Mutations in a nanobody modelled against a DUF2711 family protein

The nanobody covered a surface made mostly of loops on its target, a DUF2711 family protein from Bacillaceae, where exposed hydrophobic side chains lay among largely acidic neighbours. All structures and outcomes here were computed, not measured, and real binding may differ.

Target sequence: MKKQIKQKGESLMLDYIWLDDNSPILDQLPHNFTSAAILLHPFVQMPMGWGQNKRENEHIYPTDEEILKYGKPVSWDAIINKSKLSTYEELAVALKTSIAALRREYAREDLADKLKSSMESDLYYLDEDFPTVFLVNDLLNLLSSKGAKKLSYSDPILDKRGNIELKNLNALGVSELSLKEVMITDENMDFSFMNVYDSFITIIMAKGNDINNIVSSINLEAIVCSKNTYINWYSKA

Starting nanobody: QVQLQESGGGLVQAGGSLRLSCAASGSVTSNDIMGWYRQAPGKQREFVAISKSSNTRYAGSVKGRFTISRDNAKNTVYLQMNSLEPEDTAVYYCNVRIGSDTYWGQGTQVTVSA

This is the structural model for those sequences.
């Protein structure tokens, strides 16, 4: 009996894209993706008293299940408006400084302190790698709305890839597909998203100029990529 | 064909440091992935750190304590391991990925005593 071996071209699989800061994001994408945006991961507001009501041996940071059930997303604009920070770039530098993700000469402890001072009463930092679970829901709904039935995924750390039916995947399941980073692409390669290590962002990419319509229609907090947008977009370098 | 030779493992007390090295023979460029994985007795092999060009990634359990680095002129990847804990005890494997090809070293034992 002959084994059935699925040919690569029949699976329509894309590997995760290791973006570097030597060229614009748009120049590093597969040729079929000609528009892209940087999605800003929202912060999480839990109900008043959440942290004080936790049992002694429970994790302080809420689980994705708890976030979905009880939490609310908080935009970067909202954080900036309640803090002494002024711009998305300042908030990005503050976040990256707070996790030691910038070299000493680029770190801004003053910005990290401003951010920390605004983090009151059960407001939680976003994850540096995985998108906040509310954003994952939005992205899966977007894929569904575009008629996607099957997705491919790629984890660059574990060198792992596969396919999954969208109907069998929810926001909680996406984090199980990868260790830290995942690229998820629809079966027709019309749309893809991938989260980026230590960056607090997710890159979305699409054929044509679809990204502008996507960002405006579902009210995502984003930076639409131009020909001059780099992965270190927050840097004046 | 790429061959990998790890070195630098050994026995160390908790809180101590070790530096692992992995020299690669053959054609390896800065855009190829070099990294470290480890396997403790009775456990599955797990990710520790990888490097590709200027990009680095760390497992959460070692972030801040371990540092991966490369000397591209010597085709060598290093793992500086500081603040070692008994839970870091494992065989550490060098890994190199070139396109779709994956190469593994034979492993070097790291043992951290209490």
């Amino acid at each position: 009996m002959k084994k059935q071996i699925k040919q690569k071209g029949e699976s329509l699989m894309l590997d995760y894209i290791w973006l570097d800061d030597n060229s614009p994001i748009l120049d590093q994408l597969p040729h079929n993706f000609t528009s892209a945006a940087i999605l800003l991961h929202p912060f999480v507001q839990m109900p008043m008293g959440w942290g004080q009501n936790k049992r002694e041996n429970e994790h302080i940071y809420p689980t994705d299940e708890e976030i979905l059930k009880y939490g609310k997303p908080v935009s970067w604009d909202a954080i900036i408006n309640k803090s002494k920070l002024s711009t998305y770039e300042e908030l990005a530098v503050a976040l990256k400084t707070s996790i030691a993700a910038l070299r000493r000469e680029y770190a801004r402890e003053d910005l990290a302190d401003k951010l920390k001072s605004s983090m009151e009463s059960d407001l939680y930092y976003l994850d540096e790698d995985f998108p906040t679970v509310f954003l994952v829901n939005d992205l899966l709904n977007l894929l569904s709305s575009k008629g996607a039935k099957k997705l491919s995924y790629s984890d660059p750390i574990l060198d792992k890839r596969g396919n999954i039916e969208l109907k069998n995947l929810n926001a909680l399941g996406v984090s199980e597909l990868s260790l830290k980073e995942v690229m998820i692409t629809d079966e027709n390669m019309d749309f893809s998203f991938m989260n980026v290590y230590d960056s607090f962002i997710t890159i979305i990419m699409a054929k044509g100029n679809d990204i502008n319509n996507i960002v405006s229609s579902i009210n995502l907090e984003a930076i639409v990529c131009s020909k001059n947008t780099y992965i270190n977009w927050y840097s004046k370098a | 064909q790429v061959q990998l030779q790890e070195s630098g493992g050994g026995l160390v007390q908790a809180g101590g440091s070790l530096r692992l090295s992995c020299a690669a023979s053959g054609s390896v460029t800065s855009n190829d992935i070099m990294g470290w994985y480890r396997q403790a007795p009775g456990k599955q092999r797990e990710f520790v750190a990888i490097s590709k060009s200027s990009n680095t990634r760390y497992a959460g359990s070692v972030k801040g304590r371990f540092t991966i680095s490369r000397d591209n002129a010597k085709n060598t990847v290093y793992l500086q391991m500081n603040s070692l804990e008994p839970e870091d005890t494992a065989v550490y494997y060098c890994n190199v990925r070139i396109g779709s090809d994956t190469y593994w070293g034979q492993g070097t034992q790291v043992t951290v005593s209490a």

Numbering is sequential along each chain and follows no antibody scheme. Initially, binder I33, I50, K52, N55 and R57 lay against target W18, while binder F47, I50 and R57 met target I157. Binder Y37, Y58 and R97 hydrogen-bonded to target I157, Y197 and P156, respectively, and binder K63 formed salt bridges with target E128 and D198. Each trial mutated the incumbent, the best binder so far.

(1) The predicted affinity conferred by I50→L + R57→P fell far below that of the incumbent. Both CDR2 residues had touched target W18 and I157, and R57 also lay against target Y197 and formed a salt bridge with E181. The variant could not be placed reliably. Proline removes the charge and constrains the backbone, but the two mutations could not be judged separately here.

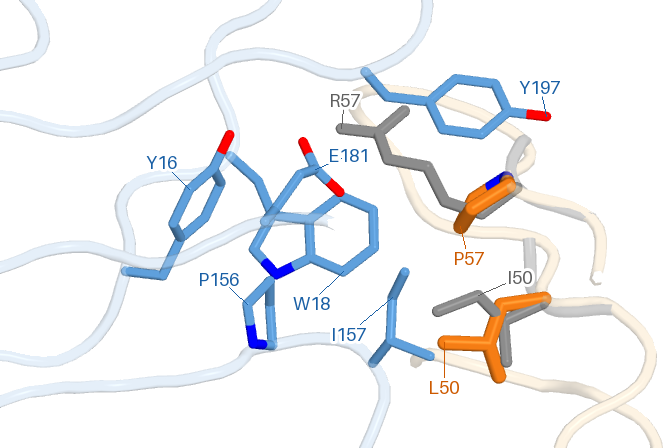
R57→P + I50→L, overlaid on the earlier pose near target W18, I157, E181 and Y197, with old side chains gray, new ones orange and target residues blue. Dashes in these pictures mark polar contacts in a single prediction; the text follows the consensus of the predictions, so the two can differ.

(2) For this binder, I33→F + N55→K greatly hindered predicted binding. I33 in CDR1 and N55 in CDR2 had both rested on target W18, and no dependable complex emerged after their replacement. Either larger side chain may have crowded the tryptophan.

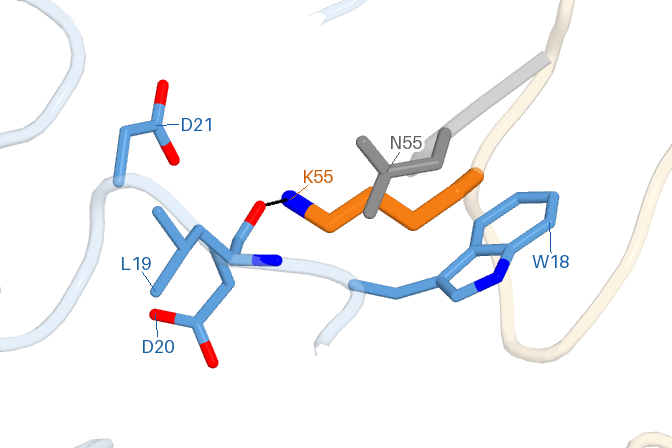
N55→K near target W18, L19, D20 and D21.

(3) The computed consequence of R57→L was greatly weakened binding, with the pose left uncertain. Leucine is hydrophobic, like the arginine stem that lay along target W18, I157 and Y197, but it is shorter and cannot pair with E181. This single mutation suggested that the site needed reach, positive charge or both.

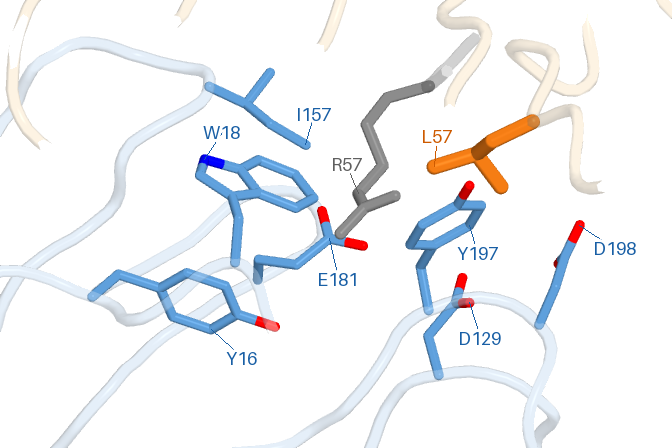
R57→L near target W18, I157, E181 and Y197.

(4) Predicted binding by the I33→Y + R57→S variant trailed far behind that of the incumbent. No reliable pose was found. Tyrosine added bulk where I33 had met target W18, while serine could replace neither the extensive packing of R57 nor its salt bridge. Losing the arginine may have been enough, so the tyrosine's effect remained unknown.

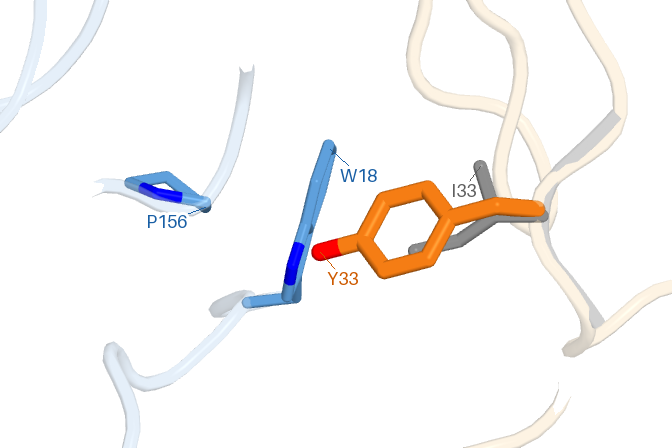
I33→Y, overlaid on the earlier pose near target W18 and P156.

(5) The predicted affinity conferred by S100→H + T102→S far exceeded that of the incumbent. In CDR3, S100 had lacked a stable contact, whereas H100 hydrogen-bonded to target D15, D159 and R161 and lay against R161. Position 102 lost only a marginal contact with D159. Histidine can both donate and accept hydrogen bonds, which suits this patch of mixed charge and makes it the likelier contributor, although it was not tested alone. Both mutations were carried forward.

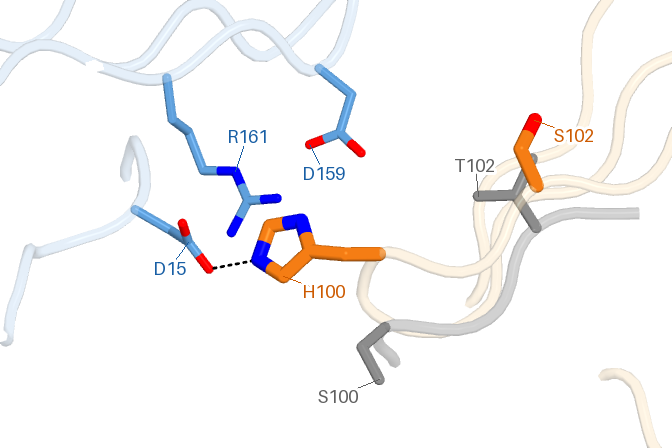
S100→H + T102→S near target D15, D159 and R161.

(6) For this binder, I50→L helped predicted binding and was retained. The CDR2 leucine touched target W18 and I157, just as isoleucine had. Moving the branch point away from the backbone may have improved the fit between these hydrophobic residues. The result also pointed to the proline as the liability in trial 1.

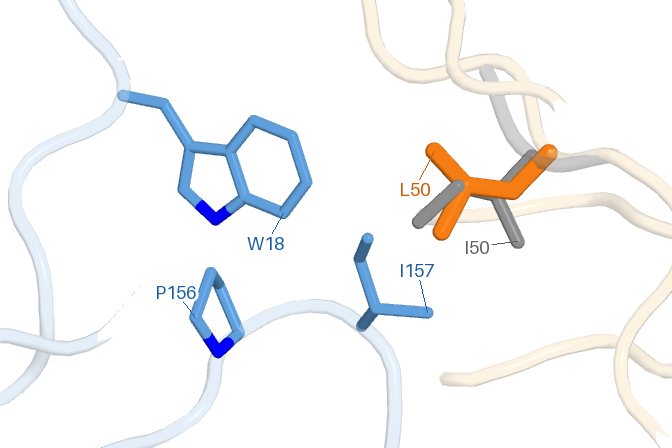
I50→L near target W18, P156 and I157.

(7) The computed consequence of R97→Y was a large loss of binding. In the incumbent, this CDR3 arginine hydrogen-bonded to the backbone of target P156 and I157 and lay against D159; with tyrosine, the complex was no longer well defined. A rigid ring with one hydroxyl probably could not replace a flexible, positive group offering several donors to backbone carbonyls.

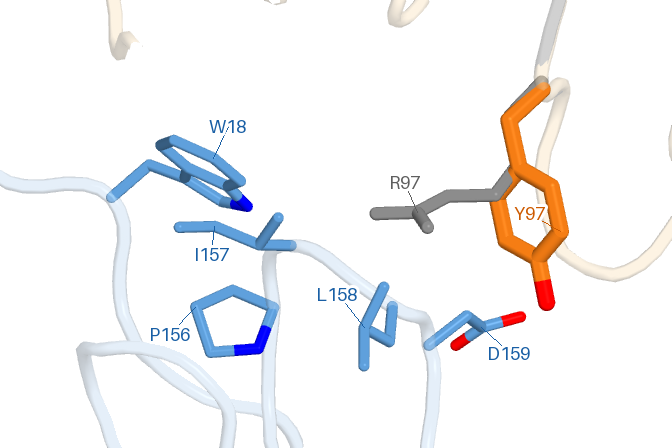
R97→Y, overlaid on the earlier pose near target P156, I157 and D159.

(8) Predicted binding by the K52→R variant trailed that of the incumbent. Both side chains at this CDR2 position rested on target W18, and both are positive. The contacts did not explain the loss.

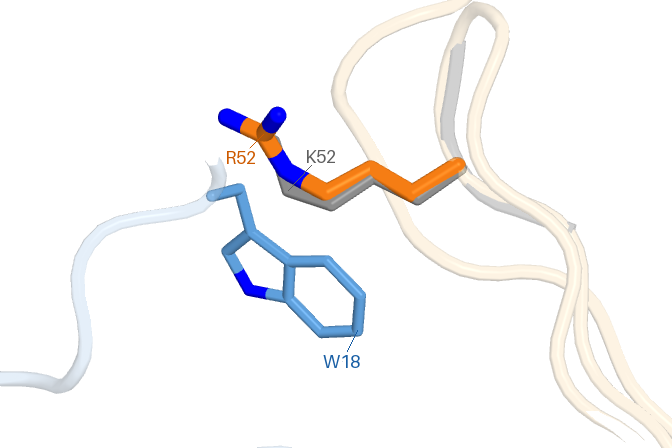
K52→R beside target W18.

(9) The predicted affinity conferred by T56→M + R57→F was far lower than that of the incumbent. In CDR2, T56 had only grazed target Y197, whereas R57 had engaged W18, I157, E181 and Y197. The variant's placement was unreliable. Phenylalanine might suit the aromatic neighbours but offers E181 no partner, a plausible cause of the loss; the methionine's share was unresolved.

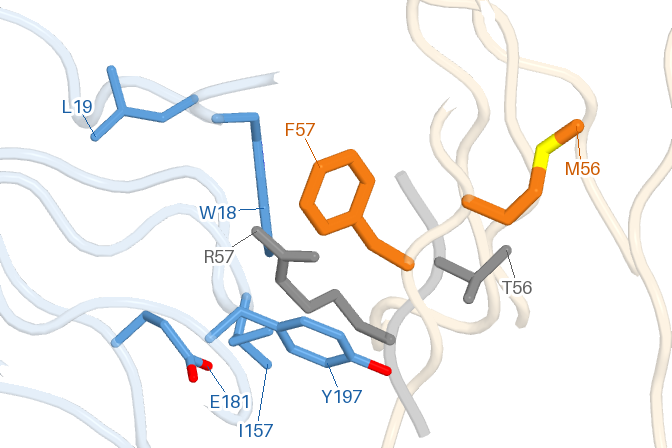
T56→M + R57→F near target W18, I157, E181 and Y197.

(10) For this binder, R97→Y + H100→S severely hindered predicted binding and left no dependable pose. The pair removed the arginine that bonded to the backbone of target P156 and I157 and the histidine that bonded to D15, D159 and R161. Since R97→Y alone had been severely damaging, the cost of returning to serine could not be isolated.

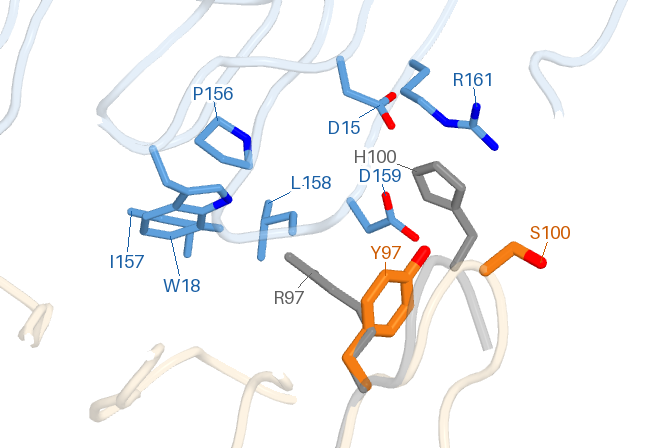
R97→Y + H100→S, overlaid on the earlier pose near target D15, P156, I157, D159 and R161.

(11) The computed consequence of L50→V + N55→V was much weaker binding. Binder V50 still touched target W18 but no longer reached I157. V55 kept its contact with W18 and added one with target D20, while binder H100 ceased packing against D159. A gap at position 50, or a nonpolar group beside an aspartate, could each have contributed.

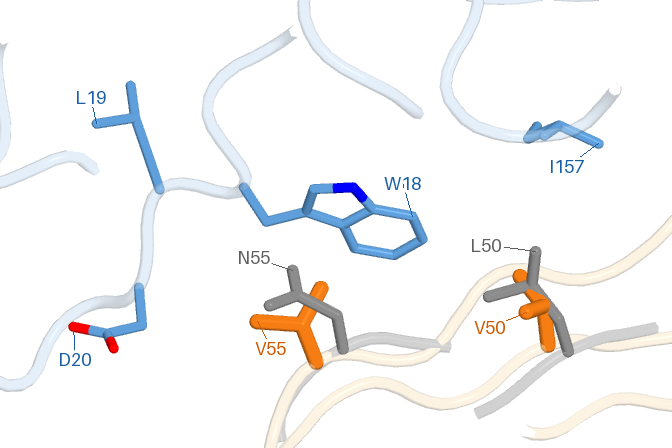
L50→V + N55→V near target W18, D20 and I157.

(12) Predicted binding by the K52→R + R97→M variant lagged far behind that of the incumbent. Position 52 stayed on target W18. M97 still lay against target D159, but the hydrogen bonds to P156 and I157 disappeared. The loss was greater than with K52→R alone, suggesting that a long, flexible side chain at 97 was insufficient without arginine's polar tip.

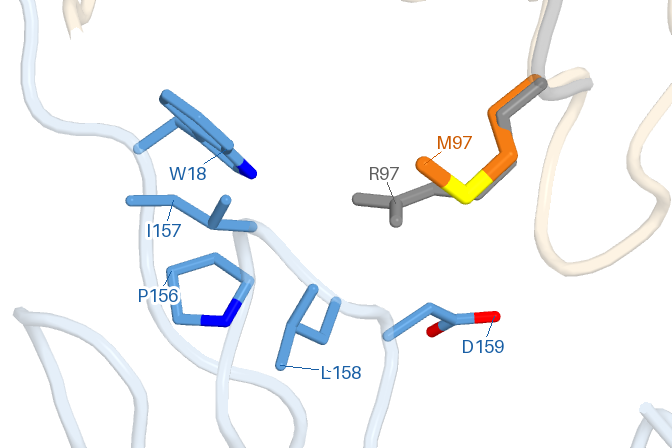
R97→M near target P156, I157 and D159.

(13) The predicted affinity conferred by L50→Y + R57→A fell well short of the incumbent's, by a large margin. The complex could not be modelled with confidence. Tyrosine may have been too bulky for the leucine's place against target W18 and I157, but alanine also removed the arginine's packing and its salt bridge to E181, which could have sufficed.

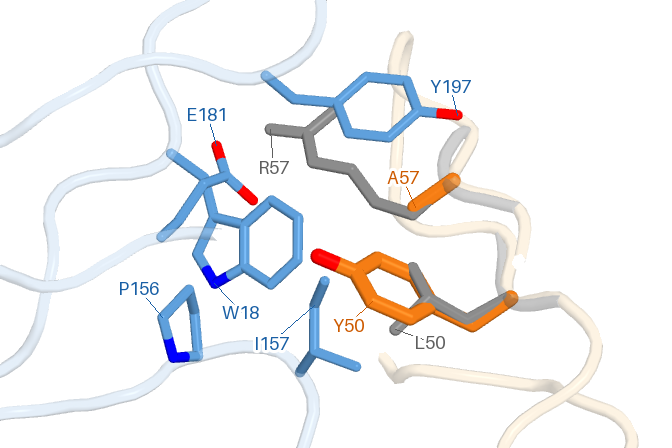
L50→Y + R57→A, overlaid on the earlier pose near target W18, I157, E181 and Y197.

(14) For this binder, S53→G was predicted to be roughly binding-neutral, and serine was kept. Neither residue at this CDR2 position made a lasting contact with the target, consistent with the small effect of removing the side chain.

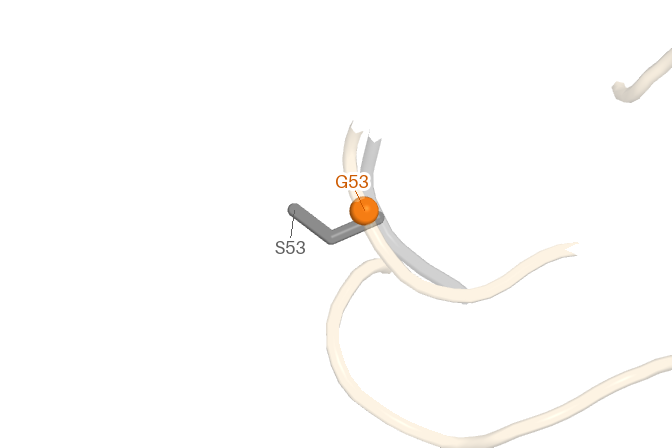
S53→G, with no target residue close enough to be drawn.

(15) The computed consequence of N55→Q + Y58→F was strengthened binding, and both CDR2 mutations were adopted. Where N55 had rested on target W18, Q55 hydrogen-bonded to the backbone of L19, perhaps because its extra methylene gave the amide more reach. F58 preserved the bond from its own backbone to target Y197, which needs no side-chain hydroxyl. Binder Y37, in the framework, also gained contact with target L158. The benefit could not be assigned to either mutation alone.

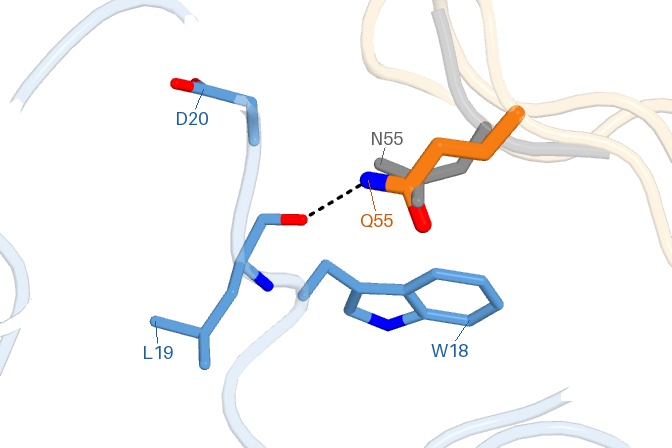
N55→Q near target W18, L19 and D20.

The best design overall carried I50→L + N55→Q + Y58→F + S100→H + T102→S. Its interface was modelled with confidence, and its predicted binding far surpassed that of the starting nanobody.

Final nanobody: QVQLQESGGGLVQAGGSLRLSCAASGSVTSNDIMGWYRQAPGKQREFVALSKSSQTRFAGSVKGRFTISRDNAKNTVYLQMNSLEPEDTAVYYCNVRIGHDSYWGQGTQVTVSA

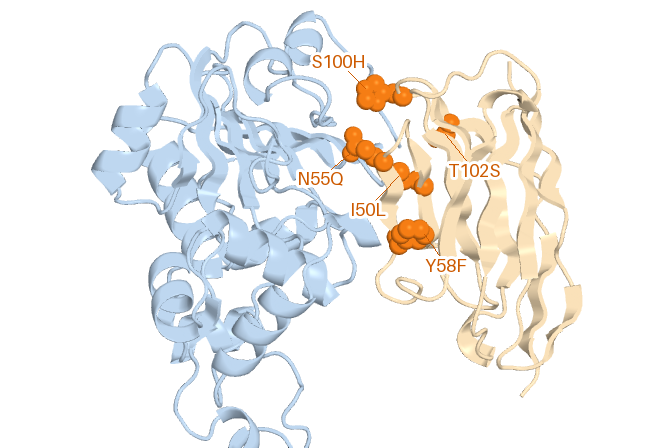
The final complex, with the target pale blue, the binder pale orange and side chains that differ from the start as orange spheres.

The predictions favored close hydrophobic packing on target W18 and I157, surrounded by specific polar contacts. In the binder, they favored arginine at 57, to span that patch and pair with target E181, and arginine at 97, to bond to the backbone of P156 and I157. Leucine was preferred to isoleucine at 50, and lysine to arginine at 52. Histidine at 100, facing target D15, D159 and R161, and glutamine at 55, reaching the L19 backbone, each came in a favorable pair. Framework Y37, F47 and K63 contributed contacts but were never varied. The clearest thing to avoid was replacing either arginine with an uncharged residue. Aromatics at 33, valine or tyrosine at 50, and lysine or valine at 55 also warranted caution, although they appeared only in double mutants.